# Refining a minibinder against a peptidyl-prolyl cis-trans isomerase

The target was a peptidyl-prolyl cis-trans isomerase from Sphingomonadales.

Target sequence: MKKALTIFAALSFAIPAAAQDGPEAGAAGSLAWHNNQQSALHILSAADGWHRLEGGVMFRRIAGGGTGPAPTVADEVTLHYTGSFTDGEVFDNSVSRGEPATFPLSRLVEGWQIAVPYMGVGDTAEIVIPAEKAYGLDGRGPIPGGATLLFTIELLGVPSKGV

Starting binder sequence: MKKEVRRIGDTKLKVIVGEDWAYVLLTNKKLDKVLSEYIEREEGKDKEELIEDVIEEIKKQPEKLSEFFDSVEEFLEKLKEILKELLE

Backbone model:
């Protein structure tokens, strides 16, 4: 592949107005910004359906029954996703190519490797990933180091399982 | 890292560049649409070639670009100018 494959690719979704204009965190790297990144994880509660997974990854199924085929990390997954920062700004809606993308799950950020195996085909989930399970202290491209990342993922298929 | 934010009609254009990468984000709240591209510079390519890769990638969906702009060609020319300025 001649161009870097963005791990953000899938489907262009409408951006909720609140996600686009959410509360401003301080400048990246500041204490206020760091506290905001941690608060985005800490406000998520079991009463609202959130589950804490390995590494502090937060997971909530919002559609589907969890009964479809589930991938392992060794599988490819076909999915749509939207990724955003804690202030609501979307940094990627991975559908610039107009079709769902299929990726080896083992090549995606660790937070997805932890969470996506809890999804069945047909599920949509919200996933909130601390930086150490995403892009760490260094960040990548537009993603600052230390950033908590929010994803909505729709799992469309696991090709190795015939779906 | 250098950044430029412009408004073209109702569309916000955000361009961010690092030494070896470029990122383009289009948002239009009235249409409830977003388009993003992130391109890392391939080994052996220079900054001008990175700009061309960004332009080629983003124009692969001209129907989607026409949802944001009346003139896709004018947008692409402006985007190229911004990328050149930021990569200076």

All structures and binding outcomes described here were predicted by computer, and none was measured.

## 1. L35Y

The change L35Y, in binder strand 4, was predicted to be tolerated, with no clear gain. Leucine had rested against target S96, and tyrosine did the same, so its larger ring apparently added little. The binder shifted, losing the salt bridge from its K29 to target D21. The starting sequence remained the working design.

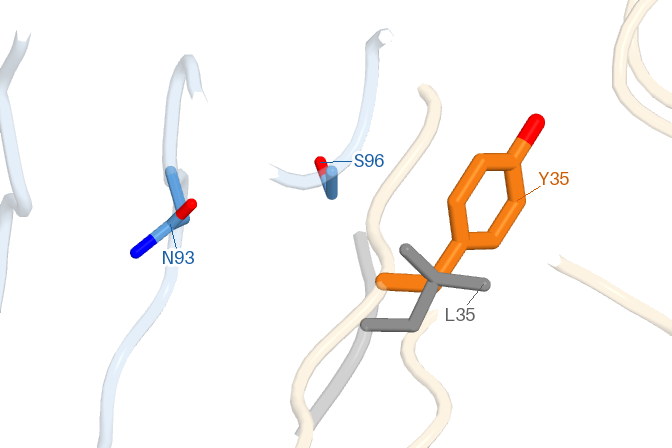
Binder change L35Y beside target N93 and S96, with the old side chain gray, the new one orange and target residues blue. Only one of the repeated predictions is pictured each time, with dashes for its possible hydrogen bonds; the text counts only contacts that most of the models share.

## 2. K64I

With K64I in helix 2, the modelled interface improved. Lysine had only grazed target V95, whereas isoleucine settled against target S96. The binder also moved, losing its salt bridge to target D21 but gaining a backbone hydrogen bond from S36 to target R97. A compact, uncharged side chain may fit more easily beside this arginine-bearing target helix. K64I was carried forward.

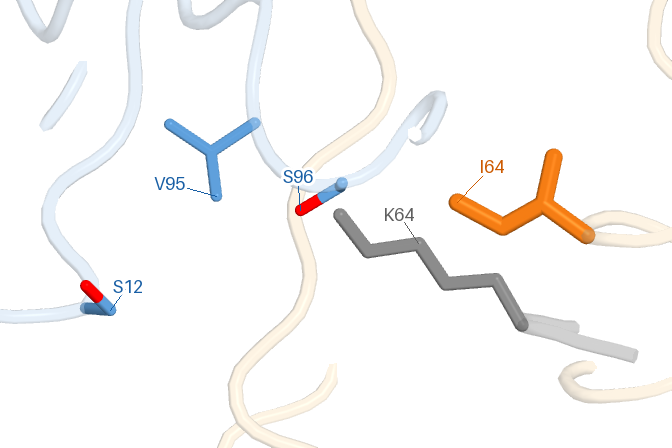
Binder change K64I with target S12, V95 and S96.

## 3. E37W and Q61E

A variant combining E37W in strand 4 with Q61E in a loop outperformed the working design in silico. Binder E37 had formed a salt bridge with target R97, which the tryptophan hardly reached. The new E61 took over that pairing while keeping the packing that glutamine had provided.

In the shifted complex, binder K12 also paired with target E89, binder L35 met target S96, and binder I64 moved from S96 to R97. Position 61 may be the better place for a negative charge, although neither change was tested alone. Both were kept.

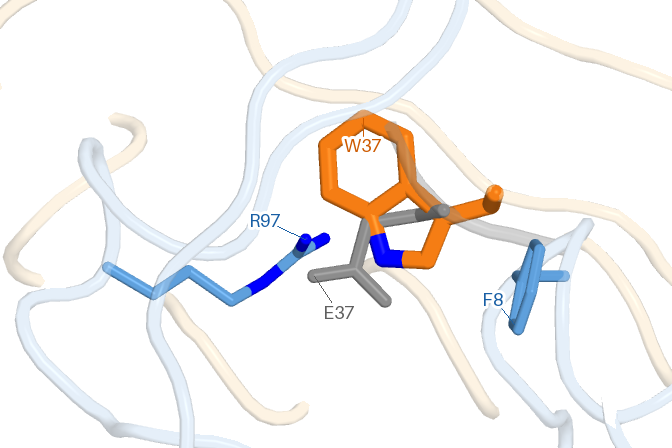
Binder change E37W with target F8 and R97.

## 4. L35Y and L50F

When L35Y was paired with L50F in helix 1, the modelled interface deteriorated. Tyrosine kept leucine's packing against target S96 and R97 and added a hydrogen bond to the S96 backbone. However, the binder moved, and its E40 lost a salt bridge with target R140. Position 50 had no consistent target contact either way. Since L35Y had been tolerated earlier, the cost may have come from L50F or from tyrosine's altered surroundings. Neither change was kept.

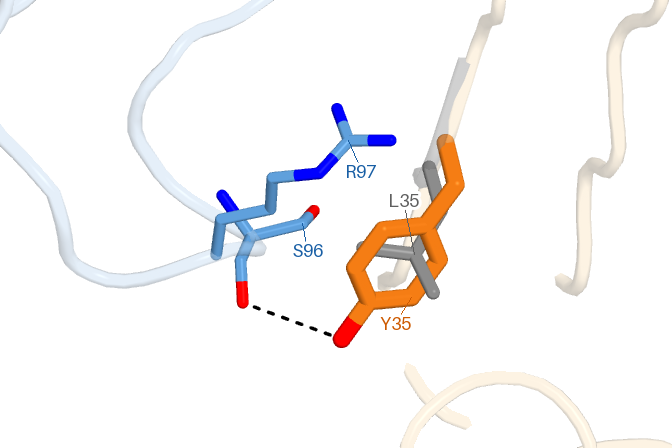
Binder change L35Y with target S96 and R97.

## 5. W21M

By the model, W21M in strand 3 left the design about as likely to bind as before. Tryptophan had covered G141 and P142 in a target loop. Methionine reached only G141, but binder M1 now also lay against that glycine, perhaps compensating. The large ring thus seemed dispensable, though the working design retained W21.

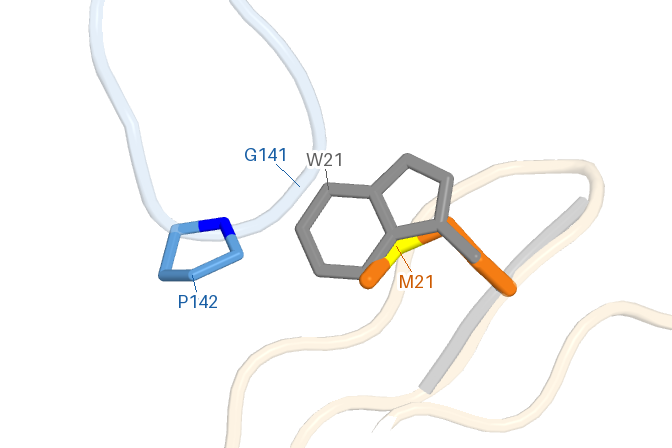
Binder change W21M with target G141 and P142.

## 6. R6K and E61Q

Together, R6K in strand 1 and the reversion E61Q were predicted to be damaging. Neither residue at binder position 6 engaged the target consistently. At position 61, the salt bridge and packing with target R97 gave way to a hydrogen bond. Losing the charge pair was the likelier cause, since a neutral amide attracts arginine less than a carboxylate does. The variant was set aside.

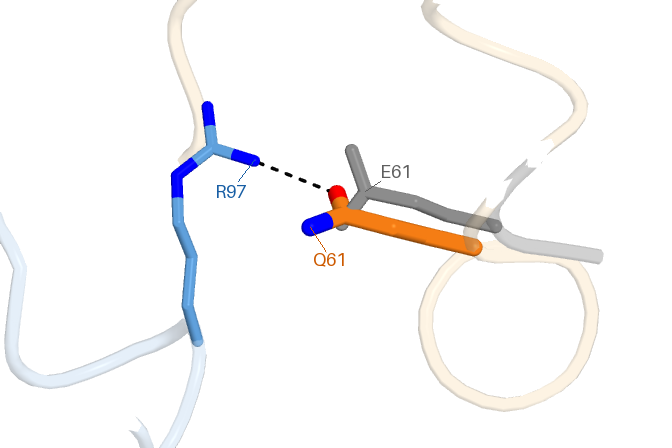
Binder change E61Q with target R97.

## 7. K14R and E40F

The variant carrying K14R in strand 2 and E40F in strand 4 underperformed by a wide margin in silico. Arginine preserved position 14's salt bridge with target E89, although binder K12 lost its own. Phenylalanine lay against target L5 and R140, but could not reproduce glutamate's salt bridge with R140. Nonpolar contact appeared to be a poor substitute for charge pairing here, and the working design stayed as it was.

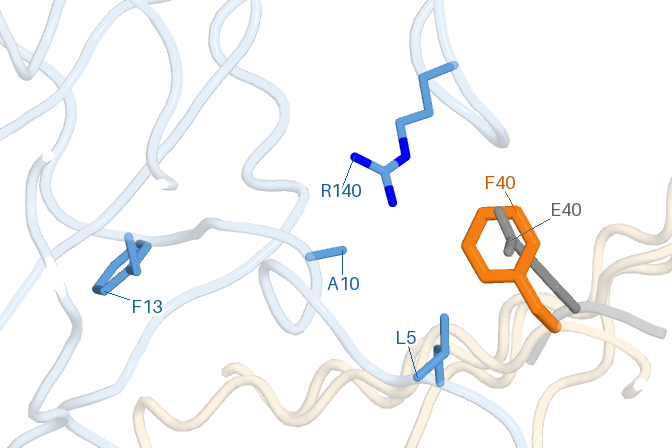
Binder change E40F with target L5, A10, F13 and R140.

## 8. I16M and Y38F

Combining I16M in strand 2 with Y38F in strand 4 was predicted to be advantageous. Methionine, like isoleucine, sat against target P142. The ring at position 38 stayed on target G141 and P142, but exchanged target I7, A10 and L11 for F8 and R140. Binder Y23 also gained contact with target F8.

Removing the hydroxyl may have let these aromatic rings gather more snugly, though a contribution from methionine could not be excluded. Both changes entered the working design.

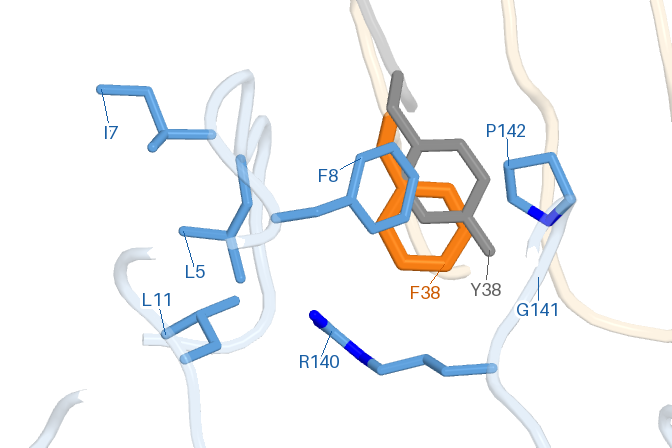
Binder change Y38F among target residues including F8, R140, G141 and P142.

## 9. E61Y

The single loop change E61Y made the design far less likely to bind, by the model. Glutamate had both packed and formed a salt bridge with target R97, while tyrosine merely brushed it. As the binder shifted, its W21 lost target P142, its Y23 lost target F8, and its V34 lost a backbone hydrogen bond to target N93. This suggested that the charge pair helped position the whole binder. E61 was retained.

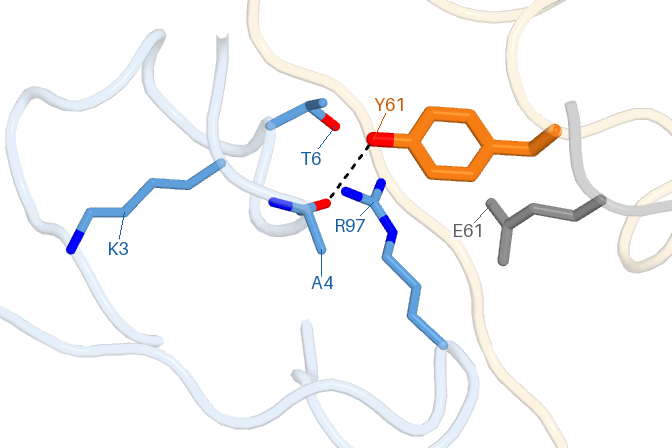
Binder change E61Y with target K3, A4, T6 and R97.

## 10. I39L and E61D

The modelled interface deteriorated with I39L in strand 4 and E61D in the loop. Position 39 made no lasting target contact before or after. Aspartate kept the salt bridge with target R97 but no longer packed against it, and binder Y23 and L25 lost target F8 and F91, respectively. Glutamate's extra length may therefore matter alongside its charge, although I39L could have acted indirectly. Both changes were dropped.

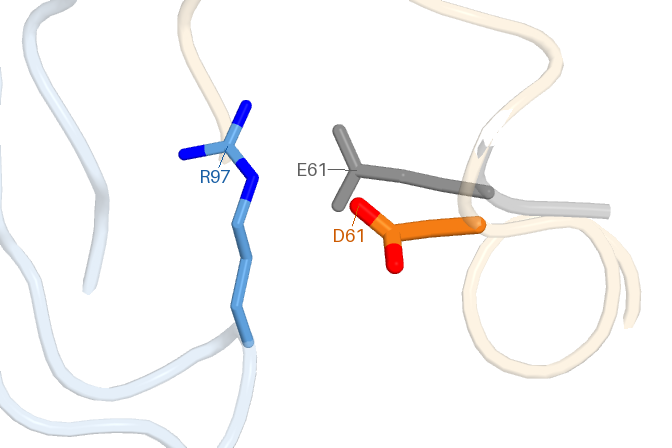
Binder change E61D with target R97.

## 11. L35Q and K45Y

L35Q in strand 4, together with K45Y in a loop, was predicted to be severely damaging. Glutamine scarcely met target S96 and R97, where leucine had fitted closely. Tyrosine removed a positive charge near target K3 but found no stable partner. The backbone hydrogen bond from binder V34 to target N93 also disappeared, as did contact between binder F38 and target F8. These losses probably outweighed any relief of repulsion, and the variant was not adopted.

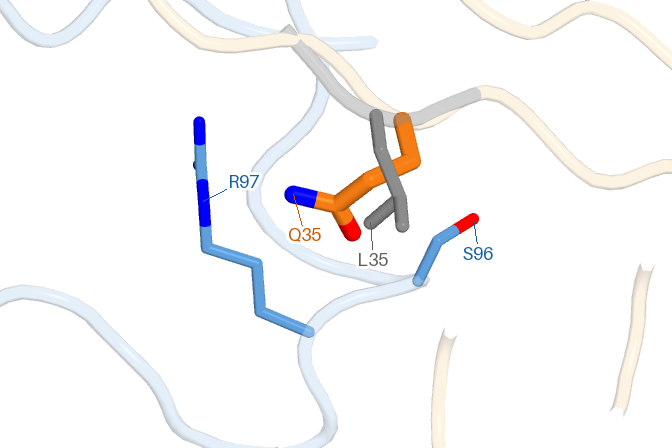
Binder change L35Q with target S96 and R97.

## 12. V34L and L35N

With the adjacent strand 4 changes V34L and L35N, the design greatly underperformed in silico. L34 lay against target V90 and N93 but lacked valine's backbone hydrogen bond to N93. Asparagine at position 35, like glutamine earlier, only skimmed target S96 and R97. Binder K12, Y23 and L25 lost contacts too. The repeated pattern suggested that amides suited position 35 poorly, though neither was tested alone. V34 and L35 remained.

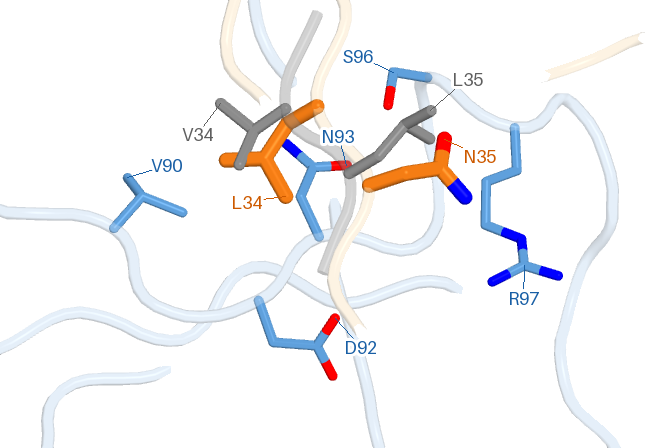
Binder changes V34L and L35N with target V90, D92, N93, S96 and R97.

## 13. L25S and V34S

By the model, a variant with L25S in strand 3 and V34S in strand 4 was less likely to bind. S25 gave up leucine's packing against target E89 and F91. S34 kept the backbone hydrogen bonds and added a hydrogen bond to target N93, but lost valine's contact with target V90. Binder K12 also parted from target E89. The new polar contact apparently could not repay these losses, and neither serine was kept.

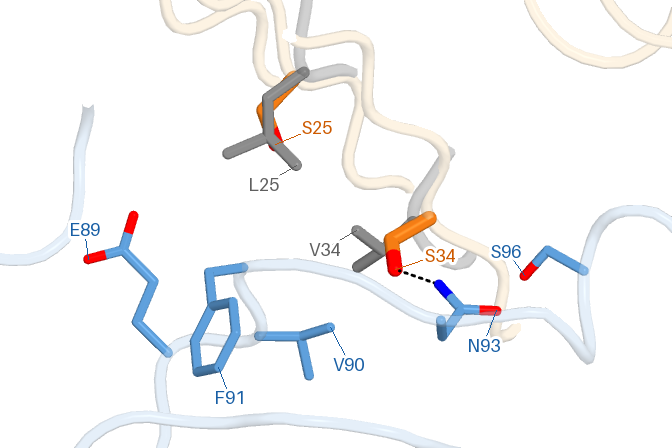
Binder changes V34S and L25S with target E89, V90, F91, N93 and S96.

## 14. K33I and E40R

After K33I and E40R, both in strand 4, the modelled interface deteriorated sharply. Isoleucine made only glancing contact with target S96, on which lysine had rested. At position 40, the salt bridge with target R140 became a meeting of positive charges, and the displaced binder lost contacts with target F8, N93 and P142. Repulsion was a plausible main cause, consistent with the earlier variant that removed this glutamate. The working design was unchanged.

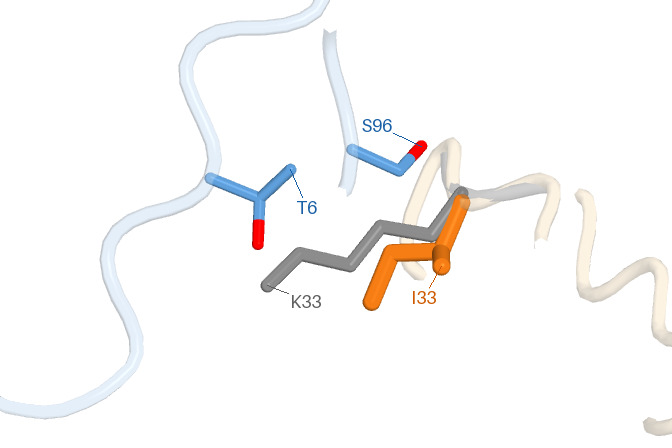
Binder change K33I with target T6 and S96, the old binder superimposed on the new pose.

## 15. K33L and F38N

The strand 4 pair K33L and F38N underperformed the working design in silico. Leucine maintained position 33's contact with target S96. Asparagine, however, only brushed target P142, whereas phenylalanine had spanned target F8, R140, G141 and P142. Binder Y23 lost target F8 as well, so disruption of the aromatic cluster was the likelier explanation. Neither change was carried forward.

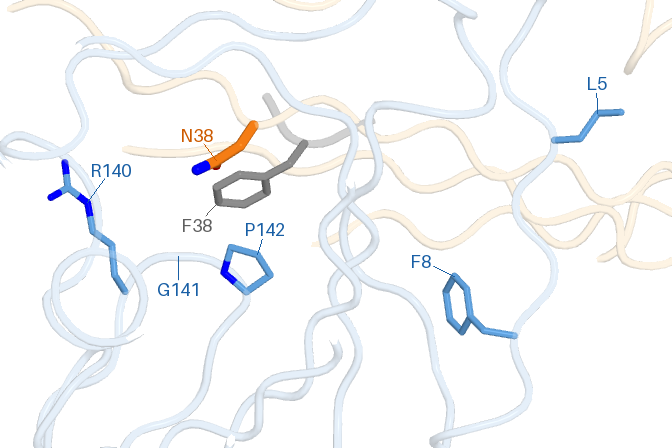
Binder change F38N with target L5, F8, R140, G141 and P142.

## What the predictions favor

The best design overall carried I16M, E37W, Y38F, Q61E and K64I. It far outperformed the starting binder in silico, and its interface was predicted with confidence.

Final binder sequence: MKKEVRRIGDTKLKVMVGEDWAYVLLTNKKLDKVLSWFIEREEGKDKEELIEDVIEEIKKEPEILSEFFDSVEEFLEKLKEILKELLE

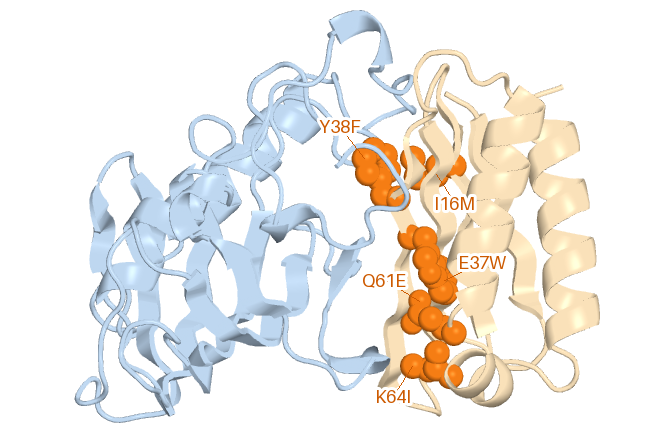
The whole final complex, with the target pale blue, the binder pale orange and the side chains that differ from the start as orange spheres.

The predictions favor a binder that complements the target's charges: glutamate at position 61 for target R97, glutamate at 40 for target R140, and lysines at 12 and 14 for target E89. The evidence is most direct at position 61, since many other preferences rest on paired changes.

They also favor nonpolar packing around a hydrogen-bonded center, where binder Y23, V34 and S36 meet the target stretch from F91 to R97. Binder L25 and V34 cover target F91 and V90, while binder L35 and I64 suit the target helix bearing R97. Phenylalanine at binder position 38, alongside Y23, links target F8 with the loop around P142. Binder position 21 accepts either tryptophan or methionine.

The predictions argue against neutralizing or shortening binder E61, removing or reversing the charge of binder E40, and placing small or amide-bearing polar side chains at the binder's packing positions 25, 34, 35 and 38.